# Side-chain swaps in a minibinder designed against riboflavin synthase

The strands that form this site on riboflavin synthase place hydrophobic side chains among negatively charged glutamates. A binder has to cover the nonpolar surface while accommodating carboxylates and backbone groups that are costly to strip of water. All structures and binding outcomes described here were predicted computationally, and none was measured.

Target sequence: MFTGLVQAVGSVVSNEARVLIVEVHGPIVCEPFELGESVAINGCCLTVTEVFSIHLEGKGIEESGPVSLTFELSEETLLRTNLGALAHGHKVNVERAMKASDRFGGHIVQGHVDTVGAVVSIVPDGEFIVMRFRAPAEYDRYLIDKGSVAVNGVSLTVILPEQGEFEVALIPHTLSHTNLGCLKAGSQVNLEFDVLAKHLEKLSSNALRHV

Starting sequence of the 70-residue binder: MSRSEEVRLAAYEPKLRELLELYREYGGKGVVAYVGKSLLRRLKRRAERRGDEEVKEAVRVIERLLRERR

A model of the two together, with the target as the first chain:
């Protein structure tokens, strides 16, 4: 389980034969990664199958030397996410699974990407950037005004949802600490809709059919 | 060896070469490695099968560093 608060922006080392290798650095690596640990890559929950790092102690962990993480991608992951299109040098959002002692900051993010969406527009609005996204129209039922959505694993507030499109307002911190600052019109993003919205829609849909 | 295993192991070769450069430059002082035992064993077997002496040396350096880390 995740929060949608991205902890690092990683770089893709390779993505071949369903083996994804991502390099991360910075504070996220201060606690050693474990084999079998759940990590969200662009909001997609994956399992660490290998860990590799070499660095200099002293200067020390010297800018928190990079750690390479290996993941295996299932067919389901390739069908539902943008991970299959990742290539060397691409930037990915990284979040480690929550511990029982962690503070809960965002919303509930399972790491189960629902679909790939696209950036429609990016428009400055004062100190913010407003991004408009398009999901396949069948997902409009899960977009709740002022509700939550995860975009490439980033927990965001839905604004003006209509016909599968919605907006988010991004502050400079989010743009600089996630790969959302790299997006352009037409960029593909992973979308996970709020699990509460899915349950509410299912219950409401059943009630309407029986009336 | 499966294709995905070969891809996985081959992707670490640049990192192994970086290790050797770093180890030689610093005389082994302050060089820290974090590599799972299973991965290291598979890298070793691959290097032996391929006859890659530089990668074999890198694996030996990692084994030494892991023994010294307590």

In the starting model, helix 1 of the binder lay across the target's strands, a short binder strand paired with the target backbone at S53 and H55, and helix 2 reached target E50 and F52. Each mutant carried one swap and was compared with the parent, meaning the best design at that point. Swaps always refer to the binder.

## The salt bridges and the paired strand

R42H replaced a helix 2 arginine that formed a salt bridge with target E50. The prediction suggested that the binder would be about as potent as the parent, and the swap was not kept. H42 made no stable contact with the target, but binder R8 gained a salt bridge to E50, which may have offset the loss.

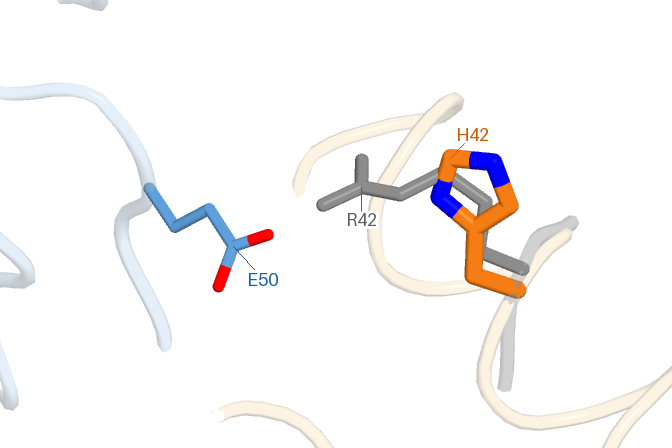
R42H beside target E50, with the old side chain in gray, the new one in orange and the target in blue. Throughout, dashed lines are the polar contacts of just the one model drawn; some don't hold up in repeat predictions, and the text doesn't count them.

K15Q changed a helix 1 lysine that paired with target E23 and lay against target F52. Its predicted affinity trailed far behind the parent's, and it was discarded. The model could not place the mutant reliably on the target. Glutamine is polar but uncharged, so loss of the ion pair was a plausible cause.

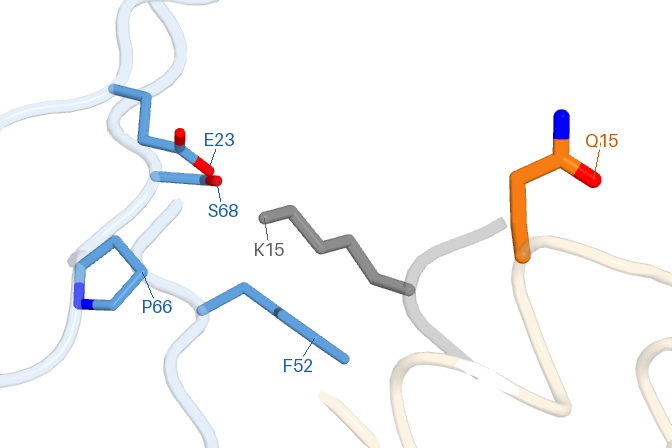
K15Q overlaid on the parent's pose, with target E23, F52, P66 and S68.

Y34L altered a strand residue whose backbone was hydrogen-bonded to that of target S53. The model expected binding to fall sharply, so tyrosine stayed. No dependable binding mode emerged. Leucine offers the same backbone groups, and the parent's contacts did not explain the loss.

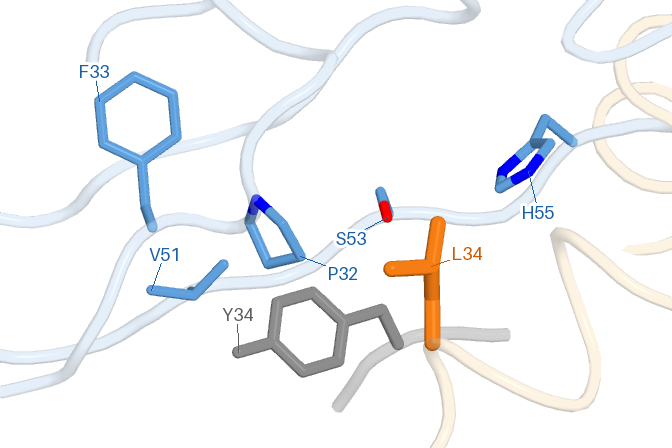
Y34L overlaid on the parent's pose, with target P32, F33, V51, S53 and H55.

## Along helix 1

Y26F removed the hydroxyl from a tyrosine resting on target L56. Given this swap, the binder was expected to bind much as before, and the parent was retained. F26 still touched L56, suggesting that the hydroxyl contributed little.

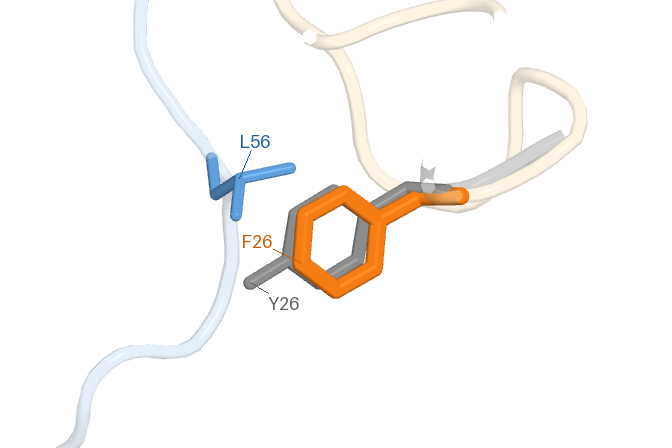
Y26F beside target L56.

V7N put an amide in place of a valine that contacted target E16 and A17. Placed in the parent, it left computed binding about where it was and was not adopted. N7 lay against E16 and hydrogen-bonded to it, but no longer touched A17, while binder R8 lost its contacts with target T70 and E72. The gain and the losses may have cancelled.

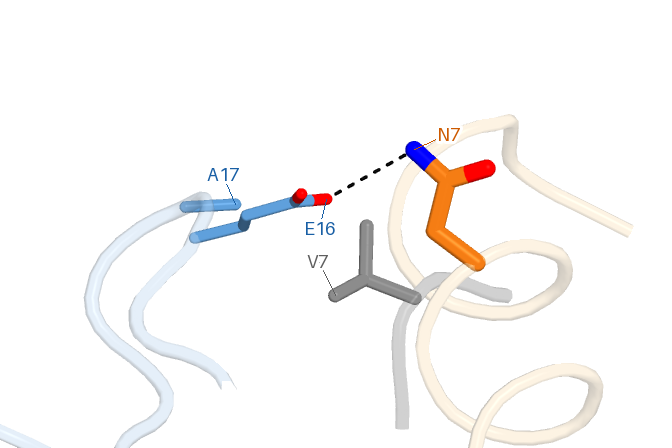
V7N with target E16 and A17.

Y26R exchanged the aromatic ring on target L56 for a flexible, positively charged side chain. The predicted effect was favorable, and this mutant became the parent. R26 kept the L56 contact and showed no new partner, so the contacts alone did not account for the gain. Longer-range attraction to this acidic surface was one possibility.

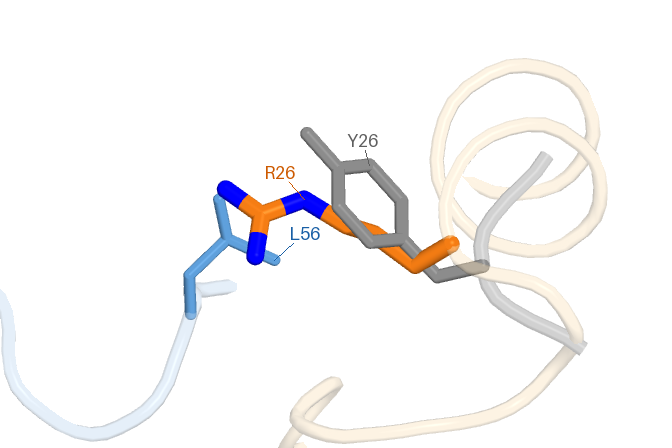
Y26R beside target L56.

K15F replaced a lysine that, in the new parent, touched target V13, F52 and S68, hydrogen-bonded to S68 and formed the salt bridge with E23. The mutant was predicted to be less potent than the parent and was dropped. F15 lay against target V13, E23, F52, P66, V67 and S68, but could make neither polar bond. Binder E18 now sat close to the like-charged target E23, and binder R8, L22 and V32 lost packing on target T70, L56 and H55, respectively. Broader local contact apparently could not replace a positive charge near two carboxylates.

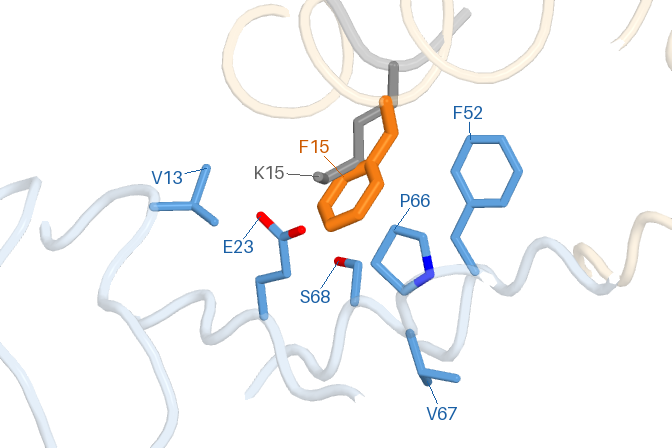
K15F with target V13, E23, F52, P66, V67 and S68.

R26W placed an indole where arginine had rested on target L56. The modelled affinity trailed that of the parent, and R26 was kept. W26 also touched L56, but the packing of binder K15 on target S68 and of binder I62 on target I54 was lost. Since all three aromatic residues reached L56, arginine's advantage probably lay in its charge or flexibility.

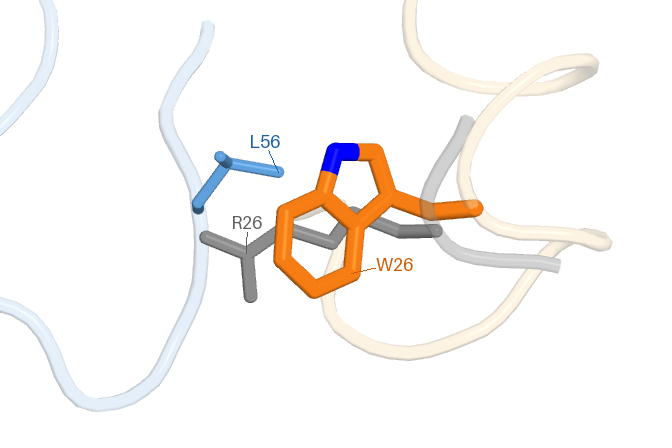
R26W beside target L56.

K15Q was then made in the R26 parent, removing the lysine that bonded to target E23 and S68 and lay against V13 and F52. The model expected binding to fall steeply, and the swap was rejected. Again the complex could not be modelled with confidence. Glutamine supplied neither lysine's charge nor phenylalanine's broad nonpolar surface, which may be why it fared worst of the three.

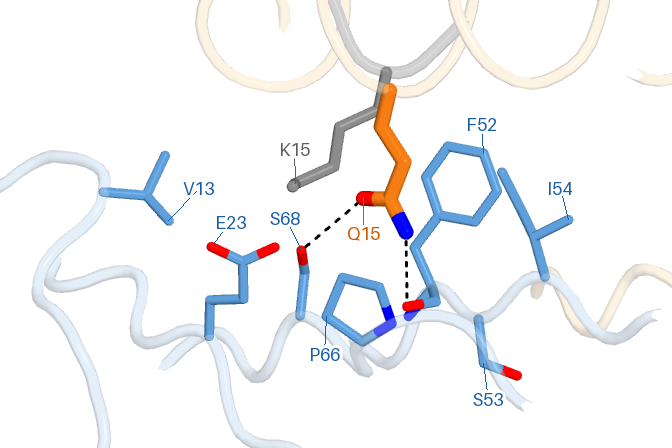
K15Q with target residues including V13, E23, F52 and S68.

R8I substituted a branched hydrocarbon for an arginine that contacted target V19 and T70 and formed a salt bridge with E72. With this swap the binder was predicted to bind better, and it was carried forward alongside R26. I8 retained both packing contacts and gave up the salt bridge, and binder I62 lost contact with target I54. A compact nonpolar side chain may have suited the methyl groups of valine and threonine, at a lower cost in desolvation and lost mobility.

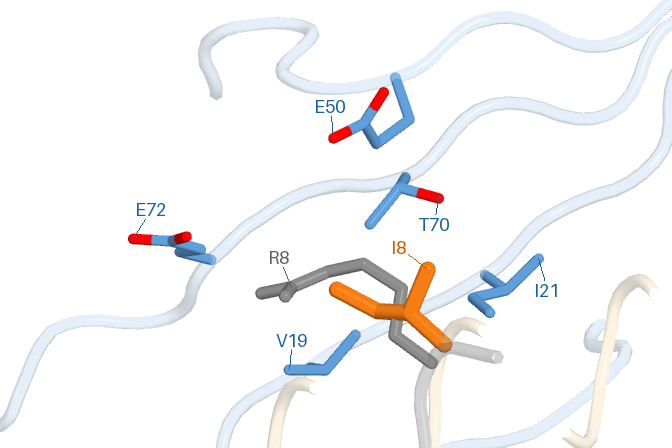
R8I with target V19, I21, E50, T70 and E72.

## Helix 2 and the amino terminus

R42Y put a phenol in place of the arginine paired with target E50. In the parent, it shifted predicted binding unfavorably and was not kept. Y42 lay against E50 and binder L39 gained a backbone hydrogen bond to that residue, but the ion pair disappeared, as did one between binder R3 and target E16. Unlike the R42H mutant, this one had no R8 to take over the pairing with E50, which may explain the different outcomes.

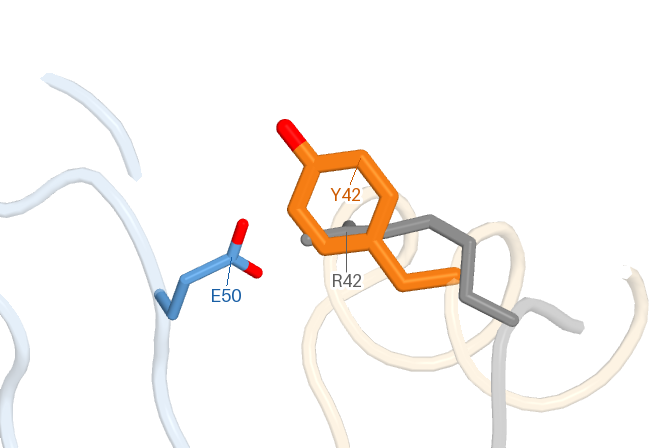
R42Y beside target E50.

S4W enlarged a serine near the start of helix 1 that only grazed target A17 and V19. The computed effect was strongly unfavorable, so serine remained. W4 made contact with V19, while the salt bridge from binder R3 to target E16 was lost. The bulky ring may have disturbed how this end of the helix sat.

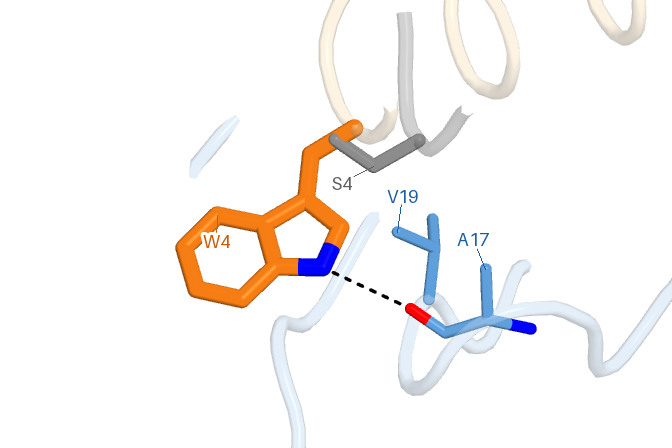
S4W with target A17 and V19.

## The strand and its adjoining loop

Y34S shortened the strand tyrosine, which in this parent touched target V51 and kept its backbone hydrogen bond with S53. The mutant was predicted to be roughly as potent as the parent, which stayed in place. S34 lost the V51 contact but preserved the backbone bond. The ring therefore seemed dispensable, and the earlier Y34L result may have reflected something particular to leucine or to that parent.

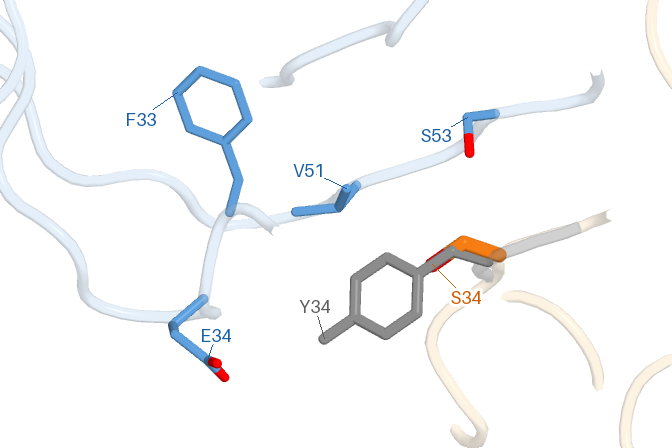
Y34S with target F33, E34, V51 and S53.

G36I added a branched side chain to a loop glycine that lightly brushed target V51. Its expected affinity fell far short of the parent's, and glycine was retained. The model found no reliable arrangement for the complex. The loop may have needed glycine's small size or its unusual range of backbone angles.

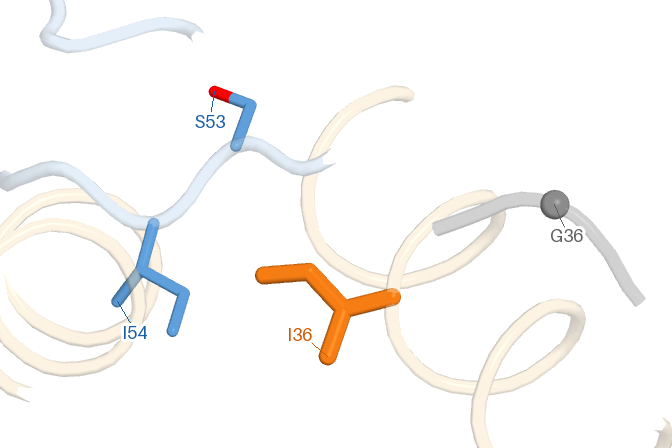
G36I overlaid on the parent's pose, with target S53 and I54.

A33V added two methyl groups to a strand alanine in marginal contact with target S53. The model expected binding to rise, and the mutant became the parent. V33 packed against target F52, while binder Y12 gained contact with target E50 and binder Y34 with target P32. Valine favors strand conformations, so it may have both steadied the strand and filled space beside the phenyl ring.

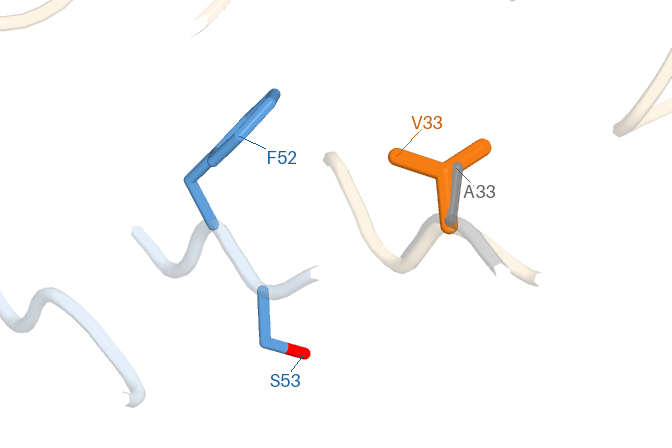
A33V with target F52 and S53.

## The flank of helix 1

A10R introduced a positive charge at an alanine that had no persistent contact with the target. Given this swap, the binder was expected to bind about the same, and it was not adopted. R10 likewise found no stable partner, suggesting that added charge did little at a position outside the contact surface.

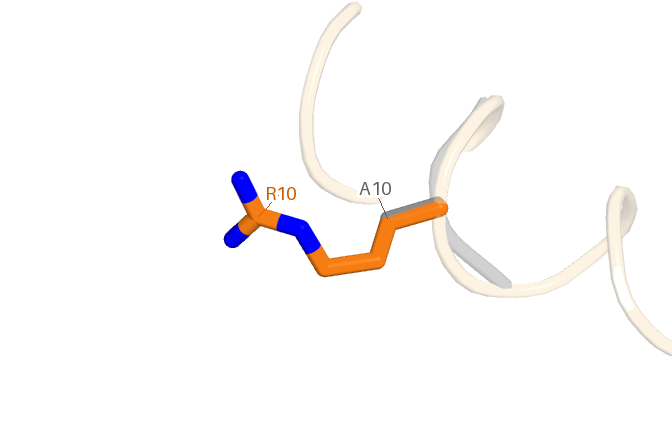
A10R, with no target residue near enough to be drawn.

## What the target wants from a binder

The best design combined R8I, Y26R and A33V. It was predicted to bind far better than the starting design, and its interface was modelled with confidence.

Final sequence: MSRSEEVILAAYEPKLRELLELYRERGGKGVVVYVGKSLLRRLKRRAERRGDEEVKEAVRVIERLLRERR

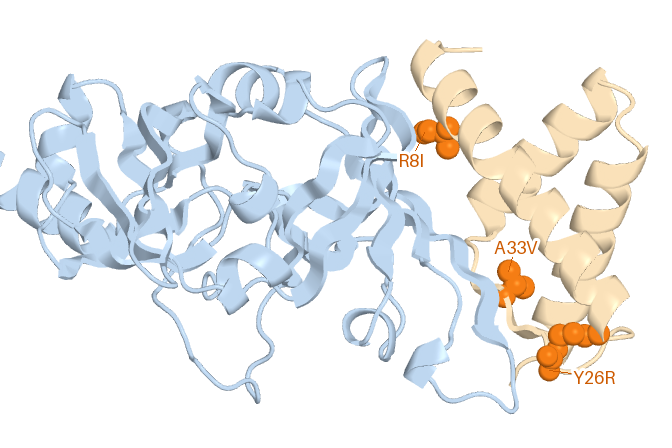
The final complex, with the target in pale blue, the binder in pale orange and the side chains that differ from the start as orange spheres.

The predictions favored a binder that joined backbone pairing to a continuous hydrophobic surface. Binder G30, V32 and Y34 hydrogen-bonded to the backbones of target E57, H55 and S53, respectively. Binder Y12, L16, V33 and V35 gathered around target F52, while binder L19 and L22 covered target I54 and L56. Most of these positions were never varied. Among those that were, compact branched side chains were preferred at position 33, beside target F52, and at position 8, over target V19 and T70.

Positive charge was favored at particular binder positions: lysine at 15 opposite target E23, arginine at 42 opposite target E50 (at least once R8 was gone), and arginine at 26, which in the final model lay on target L56 and hydrogen-bonded to the E57 backbone. Position 7 tolerated asparagine, position 10 arginine and position 34 serine. The predictions argued against removing the charge at 15, returning an aromatic ring to 26, or placing leucine at 34 or tyrosine at 42, and they favored leaving S4 and G36 small.